Researcher: What surface does this 86-residue minibinder cover on its target, a histone acetyltransferase HPA2-like acetyltransferase from Gammaproteobacteria?

The target sequence is: MSLIIRPYQSRDARPLAELFYASVHRSALGPYNQAQLDAWAPYPIDYGLWRQKLDLLQPLVAEQDGTLTGFMTLEPSGLIGLAFTHPDFQRQGVAQALYRQLEHRAREQGLTQLTVDASKLAKPFFAKQGFSVTSENQVQRRGKILVNWTMEKAL

The starting binder is: MKKVDELIKEAIKYMDEFLENLKNKEKQKELMKKIRKVLKKLLKEAEKEGISKEDVFYKLVLFMIDSDSLHDLLLLKKIMKKYLEQ

Co-folded model of the target and the binder:
């Protein structure tokens, strides 16, 4: 079994939308109530909307034996916009492999800084990658507020 | 020029200003209010011009009105630029 990091292809859109939904609703246990989870990942999944978003974002995708296990996006500004790992593939190095390739891409593009607005769950991962917290944010989506943290890393 | 296109350009202008002021929270709050006001006008004008509420562009603008996320803002800007290019 091998983990592969590769560019997004349009056929990935549906399984990545499902991965996002599963990650939000299965991994965010405890820190968030159901109304907050529904606001961030509503049901039913709008696959057409996700296709358009992912086609524009062009994430790096993690795949293991034909199963999509995670994805991350990098904006030209240096923002890591989305970073998700499938809940059934946690602690298998998926996020680390994605981040390593993403950092490599950032350096090739001449970026001198990466930023991320990390959830409570993602904050420890980015701290391990050398990011430092610069602010705490209250973010509203569909009338529900979640706290996240802006973290930065110089390259 | 279509009224929708004018509103999209106005929204992009405020979004660019927002991105130039990422460390100024007071300016960010001010610009976010302006962006939301323009987006609400944009949806009304889109409806007048016959753009369906099922249209992906309409749905993405509507989704973004209630978001304070930097990621959502950047995604919205990409969509608006693409709309102007067609």
């Amino acid at each position: 079994m091998s983990l592969i990091i590769r560019p997004y292809q349009s056929r990935d859109a549906r399984p990545l939308a499902e991965l996002f939904y599963a990650s939000v609703h299965r991994s965010a246990l405890g820190p968030y109530n159901q109304a907050q989870l529904d606001a961030w990942a509503p049901y039913p999944i709008d696959y057409g909307l996700w296709r358009q978003k992912l086609d524009l974002l062009q994430p790096l995708v993690a795949e293991q034996d034909g199963t999509l296990t995670g994805f991350m996006t990098l904006e030209p500004s240096g923002l890591i916009g989305l970073a998700f790992t499938h809940p059934d593939f946690q602690r298998q190095g998926v996020a680390q492999a994605l981040y390593r390739q993403l950092e490599h891409r950032a350096r090739e593009q001449g970026l001198t800084q990466l930023t991320v607005d990390a959830s409570k769950l993602a904050k420890p991962f980015f701290a391990k990658q050398g990011f430092s917290v610069t602010s705490e944010n209250q973010v509203q989506r569909r009338g529900k507020i979640l706290v996240n943290w802006t973290m930065e890393k110089a390259l | 020029m279509k009224k929708v296109d004018e509103l999209i350009k106005e929204a992009i202008k405020y979004m660019d200003e927002f991105l130039e002021n990422l460390k100024n929270k007071e300016k960010q709050k001010e610009l976010m209010k302006k962006i939301r006001k323009v987006l609400k006008k944009l949806l009304k004008e889109a409806e007048k011009e016959g753009i369906s509420k099922e249209d992906v562009f309409y749905k993405l603008v509507l989704f973004m009105i209630d978001s304070d996320s930097l990621h959502d803002l950047l995604l919205l800007k990409k969509i608006m630029k693409k709309y102007l290019e067609q």

Modeller: It covers a leucine-rich helix and neighbouring strands and loops, where hydrophobic patches lie among charged side chains. All the structures and binding effects we discuss are computed, not measured.

Researcher: Take Leu60Ala, in the binder's third helix. The leucine rests against target Leu49 and Lys53.

Modeller: It is predicted to impair binding severely, so the starting design remains the parent, the best design so far. The mutant has no reliable placement on the target. This particular parent may depend on the leucine's packing to stay seated.

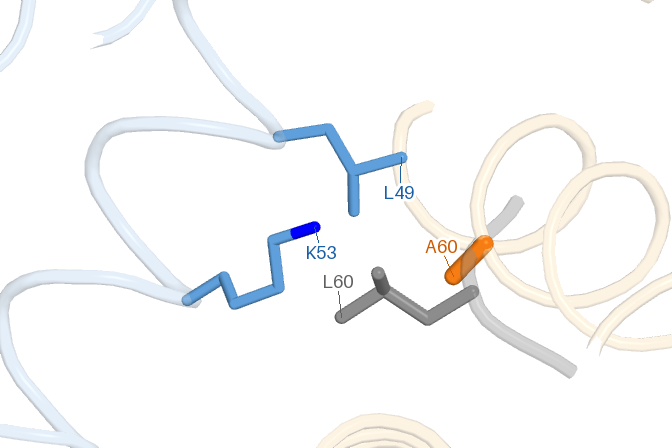
Leu60Ala beside target Leu49 and Lys53, with the old side chain gray, the new one orange and target residues blue. Dashes in these pictures mark polar contacts in a single prediction; some don't hold up in repeat predictions, and the text doesn't count them.

Researcher: What about Asp66Trp with Leu70His? Binder Asp66, in a loop, shares a backbone hydrogen bond with target Arg142, and Leu70, in the fourth helix, touches target Leu79.

Modeller: That mutant is expected to be a much weaker binder. Its pose is uncertain. A bulky ring might disturb the loop, or histidine might suit the leucine contact poorly, but the pair cannot separate those effects.

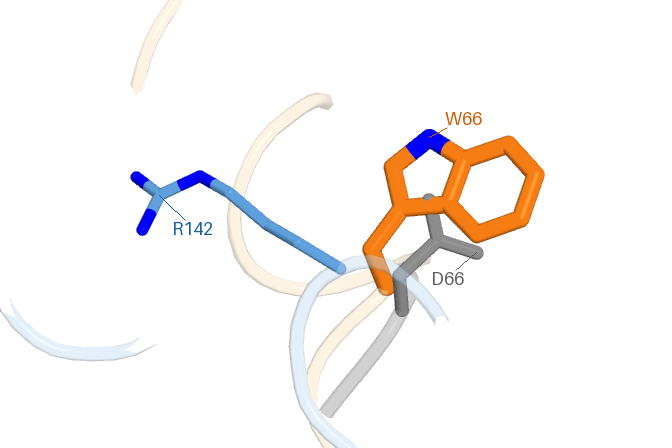
Asp66Trp, overlaid on the parent's pose, near target Arg142.

Researcher: And Asp68Pro with Asp72Ser? The binder's loop residue Asp68 touches target Val139 and bonds backbone to backbone with Gln140. Its fourth-helix Asp72 forms a salt bridge with target Arg141.

Modeller: Together they are expected to hurt badly, and no dependable complex emerges. Proline lacks a backbone amide hydrogen and restricts loop shape, while serine lacks the charge for a salt bridge. Either could be responsible.

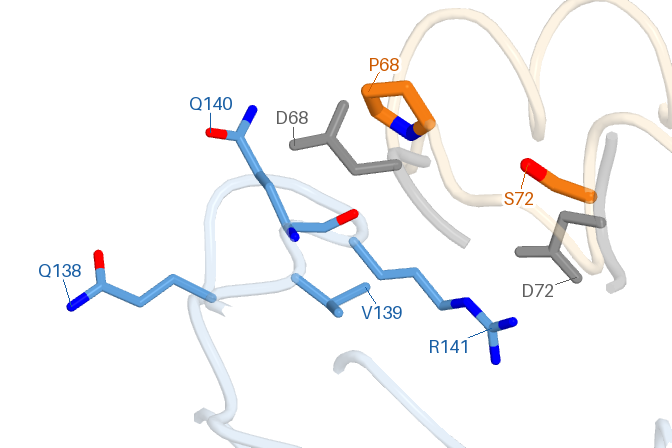
Asp68Pro and Asp72Ser, overlaid on the parent's pose, with target Gln138, Val139, Gln140 and Arg141.

Researcher: In the fourth helix, binder His71 lies against target Leu57, Gly81 and Leu82, and binder Lys78 pairs with target Glu75. How do His71Glu and Lys78Tyr fare together?

Modeller: They are predicted to impair binding greatly, leaving the arrangement unresolved. Plausibly a charge is unwelcome among those leucines, and tyrosine cannot replace the salt bridge, though neither mutation is isolated here.

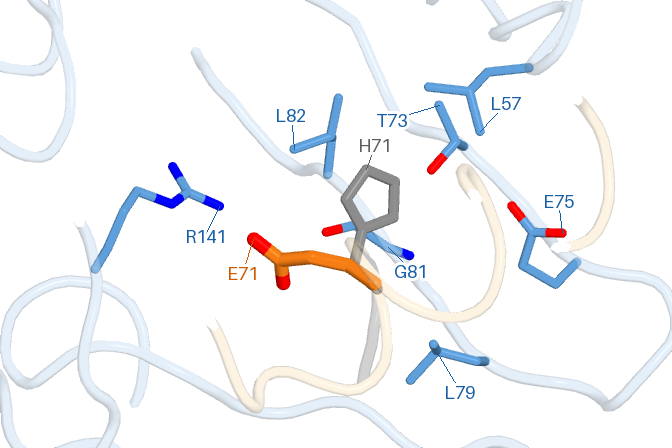
His71Glu, overlaid on the parent's pose, among target residues including Leu57, Gly81 and Leu82.

Researcher: What does Asp66Leu do alone, at the loop position whose backbone bonds to target Arg142?

Modeller: A much weaker binder is expected, with no trustworthy pose. A backbone contact doesn't by itself explain a side-chain preference. Aspartate may support the loop's shape in a way that leucine, and perhaps tryptophan, cannot.

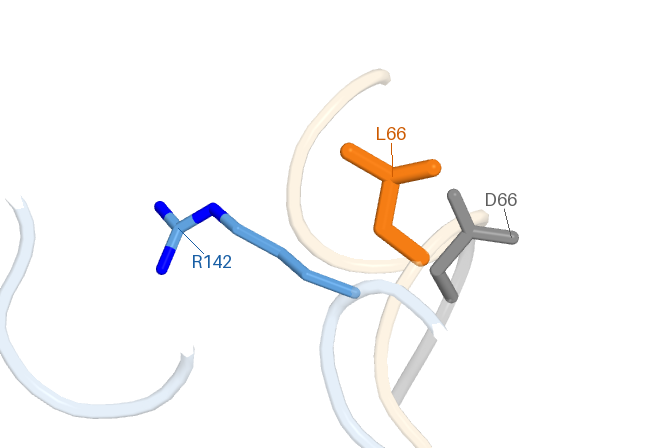
Asp66Leu, overlaid on the parent's pose, beside target Arg142.

Researcher: Leu22Arg changes another binder loop, where the leucine has no consistent contact with the target.

Modeller: This is predicted to improve binding, and the mutant becomes the parent. Arginine just reaches target Thr115, Asp117 and Thr150. Those contacts are faint, but a long, positive side chain probably suits a polar patch containing an aspartate.

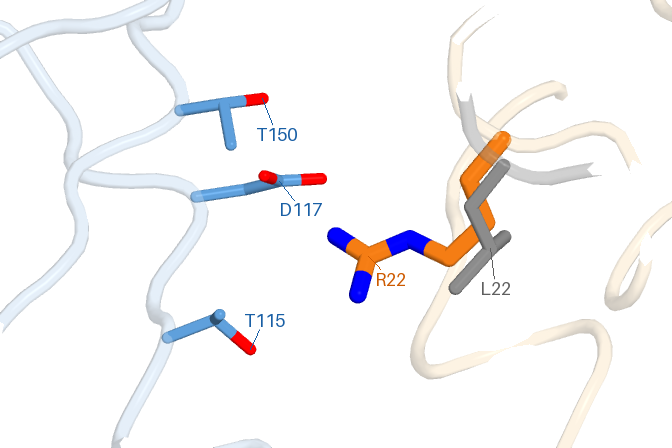
Leu22Arg with target Thr115, Asp117 and Thr150.

Researcher: How about Asp72Gln, at the fourth helix's salt bridge to target Arg141?

Modeller: It is expected to hurt a great deal. The new contacts can't be assigned reliably. Glutamine can form hydrogen bonds but is neutral, like the earlier serine, which suggests that the negative charge matters here.

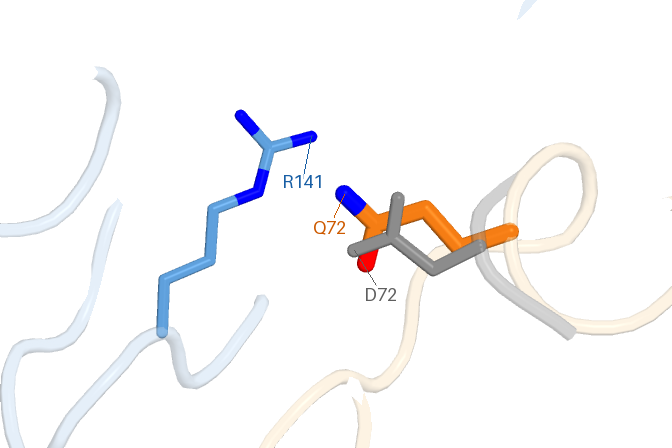
Asp72Gln next to target Arg141.

Researcher: Leu74Val shortens a fourth-helix side chain that leans on target Leu79.

Modeller: The mutant is expected to be a stronger binder, so Val74 joins Arg22 in the parent. The valine sits against target Glu75 instead. A compact side chain may let the helix settle more comfortably, although the change of partner doesn't clearly explain the gain.

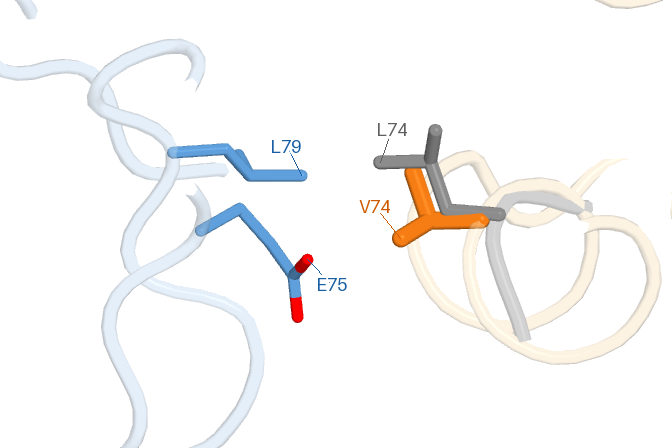
Leu74Val with target Glu75 and Leu79.

Researcher: Binder Ser67, in a loop, only grazes target Gln140 and Arg141. What happens with Ser67Asn?

Modeller: It is predicted to impair binding sharply, and the binder's position becomes unclear. Such light contacts don't account for that. Perhaps the loop needs a small residue to hold its shape.

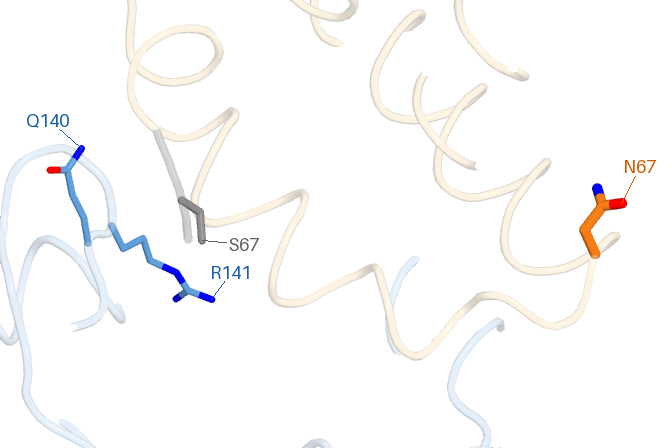
Ser67Asn, overlaid on the parent's pose, near target Gln140 and Arg141.

Researcher: And Ser67Glu, putting a negative charge at that same spot beside target Gln140 and Arg141?

Modeller: This is also expected to hurt badly. The glutamate lies against target Arg141 and forms a salt bridge with Arg142, but binder Leu60 loses contact with target Lys53. As with asparagine, extra bulk may disturb the fit, at a cost that a new charge pair doesn't repay.

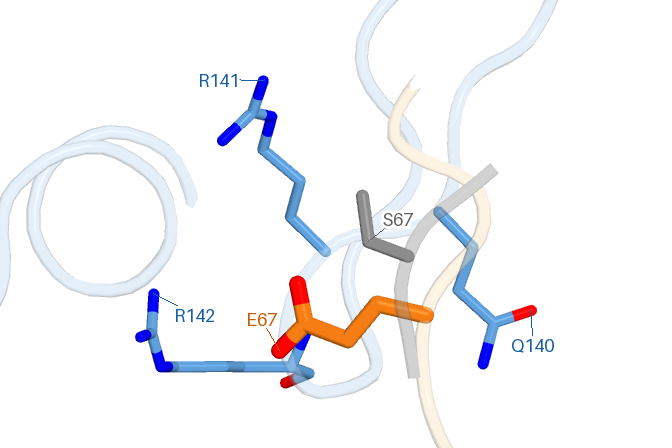
Ser67Glu with target Gln140, Arg141 and Arg142.

Researcher: Leu75Glu replaces a fourth-helix leucine nestled against target Lys53, Leu56 and Leu57.

Modeller: The prediction is a far weaker binder, without a well-defined pose. Despite the nearby lysine, glutamate would probably have to shed water against two leucines, which is costly for a charged group.

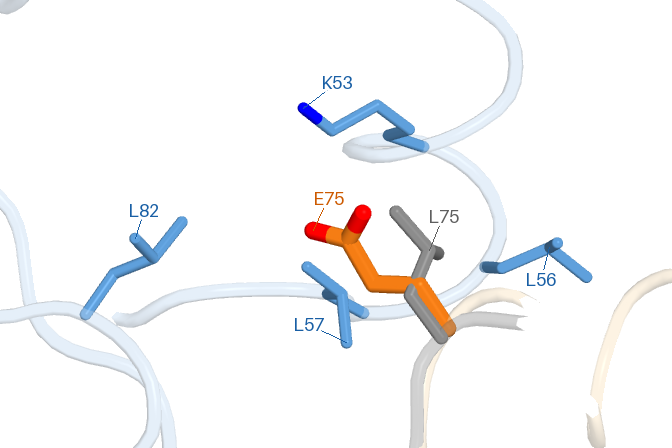
Leu75Glu facing target Lys53, Leu56 and Leu57.

Researcher: Consider Lys59Arg with Leu70Asn. The third-helix lysine forms a salt bridge with target Asp46, and the fourth-helix leucine touches target Leu79.

Modeller: The pair is expected to help, and both mutations enter the parent. Arginine keeps the salt bridge, asparagine hydrogen-bonds to target Asp117, and binder Ile79 gains a contact with target Gln52. The new hydrogen bond is a plausible contributor, but neither mutation can take the credit alone.

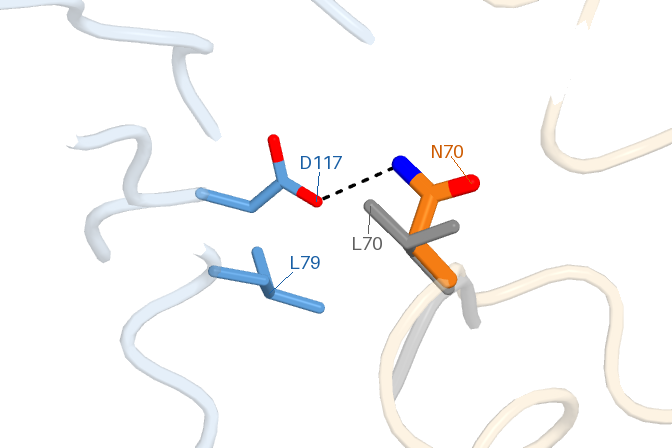
Leu70Asn with target Leu79 and Asp117.

Researcher: What of His71Val alone, where the fourth-helix histidine meets target Leu57, Gly81 and Leu82?

Modeller: It is predicted to impair binding severely, with no convincing placement. Hydrophobicity apparently isn't enough. The site may favor histidine's flat ring or its particular polarity, which neither valine nor the earlier glutamate reproduces.

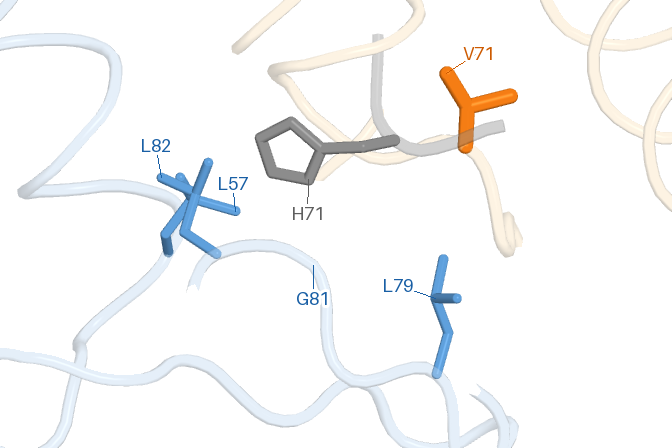
His71Val, overlaid on the parent's pose, with target Leu57, Leu79, Gly81 and Leu82.

Researcher: Arg22His and Lys23His change adjacent binder loop residues. In this parent, the arginine brushes target Thr115 and the lysine brushes target Glu152.

Modeller: This mutant is expected to be a much weaker binder, and its contacts are uncertain. Histidine is shorter and mostly neutral, so the loop may lose attraction to target Asp117 and Glu152. Each mutation's share is unknown.

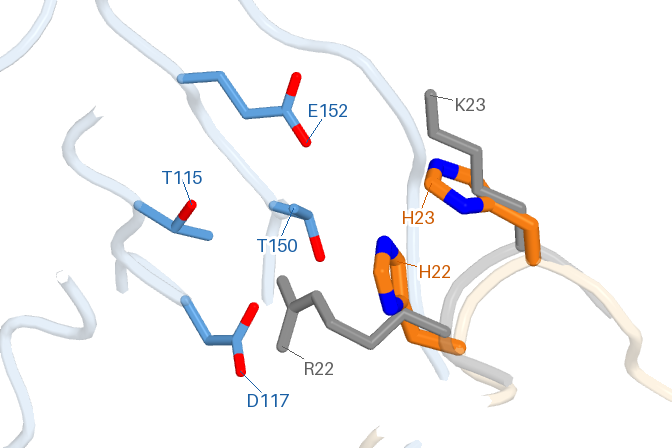
Arg22His and Lys23His, overlaid on the parent's pose, with target Thr115, Asp117, Thr150 and Glu152.

Researcher: In the second helix, Lys25Gly replaces a residue that hydrogen-bonds to the backbone of target Glu136.

Modeller: That is expected to hurt greatly. The mutant finds no reliable seat on the target. Glycine has no side chain to reach that strand, and its flexibility may also loosen the helix.

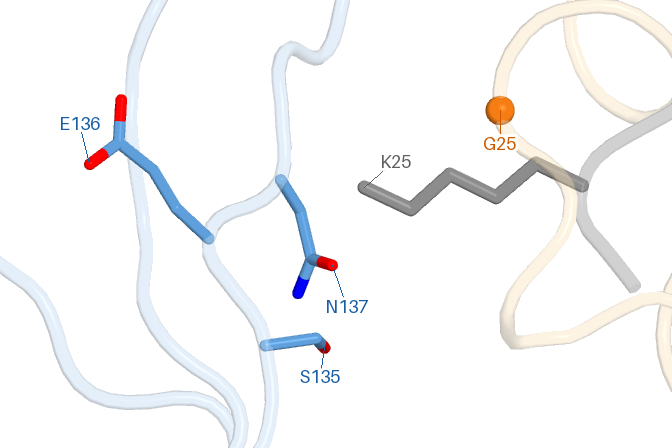
Lys25Gly near target Ser135, Glu136 and Asn137.

Researcher: What does Leu60Ala do in the current parent? The third-helix leucine still rests on target Leu49 and Lys53.

Modeller: Here it is predicted to improve binding, and it is carried forward. Alanine only skims target Leu49, while binder Val56 gains contact with that residue and binder Leu75 loses contact with target Leu56. The same mutation is highly unfavorable in the starting design, so its effect depends on the background. Perhaps the intervening mutations anchor the binder well enough for a smaller residue to allow a useful adjustment.

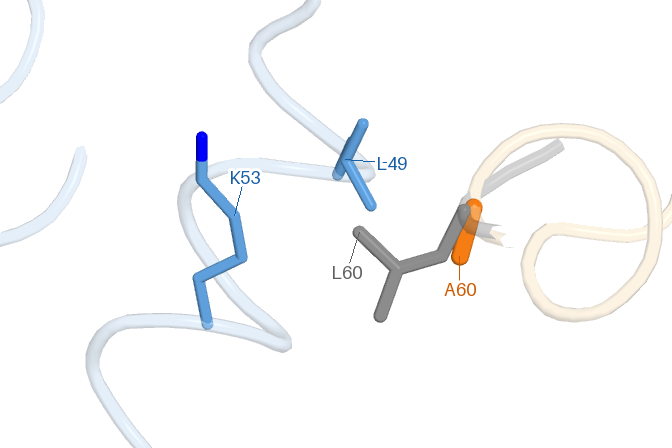
Leu60Ala with target Leu49 and Lys53.

Researcher: And Val56Ala with Phe63Gln, both in the third helix? The valine touches target Leu49 and Gln52. The phenylalanine lies against target Pro42, Leu49 and Arg142, and its backbone hydrogen-bonds to that arginine.

Modeller: A weaker binder is expected, so the parent stays. Alanine hardly reaches the valine's partners, while glutamine still touches target Leu49 and Arg142 but loses Pro42 and the hydrogen bond. The parent's salt bridge from binder Arg22 to target Asp117 also disappears. Reduced hydrophobic coverage is a likely cause, though it can't be pinned on either mutation.

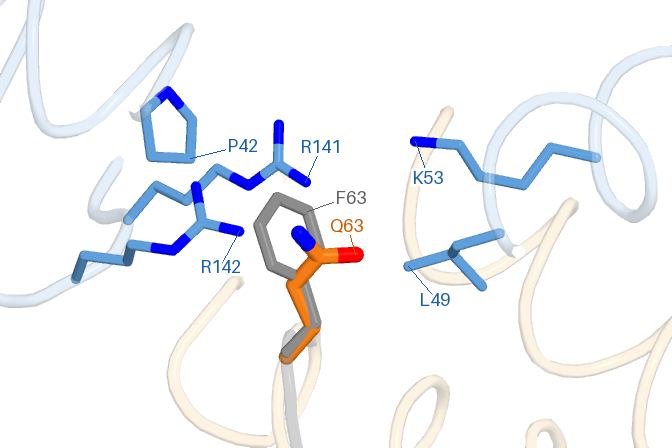
Phe63Gln with target Pro42, Leu49, Lys53, Arg141 and Arg142.

Researcher: Which design ranks best overall?

Modeller: The one carrying Leu22Arg, Lys59Arg, Leu60Ala, Leu70Asn and Leu74Val. It is expected to be a much stronger binder than the start, and its interface is modelled with confidence.

Its sequence is: MKKVDELIKEAIKYMDEFLENRKNKEKQKELMKKIRKVLKKLLKEAEKEGISKEDVFYRAVLFMIDSDSNHDLVLLKKIMKKYLEQ

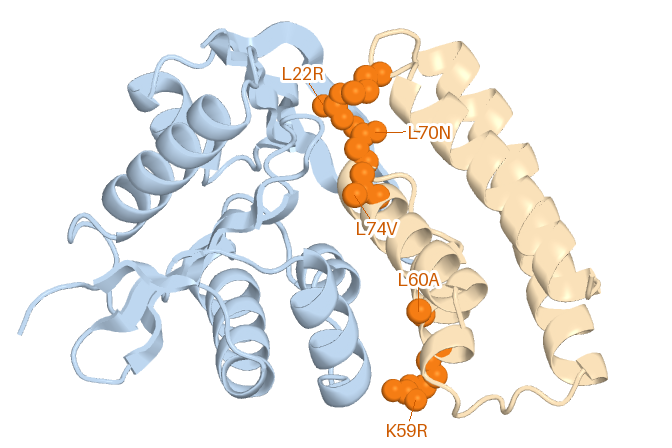
The whole final complex, with the target pale blue, the binder pale orange and side chains that differ from the start as orange spheres.

Researcher: So what does this target want from a binder?

Modeller: The predictions favor hydrophobic side chains at binder positions 56, 63, 75 and 79 along the target's leucine-rich helix, with histidine at 71. Around these they favor complementary charges: binder Arg22, Arg59, Asp72 and Lys78 opposite target Asp117, Asp46, Arg141 and Glu75, respectively. Binder Lys25 and Asn70 add hydrogen bonds to the target's strands. Support for several of these comes only from contacts or paired mutations.

They also favor keeping the binder's Asp66, Ser67 and Asp68 loop, with a compact valine at 74. Alanine at 60 is favored only in the later background. They disfavor a negative charge at 75, a neutral residue at 72, valine at 71, glycine at 25, a large hydrophobic residue at 66, and extra bulk at 67, even when that brings a salt bridge.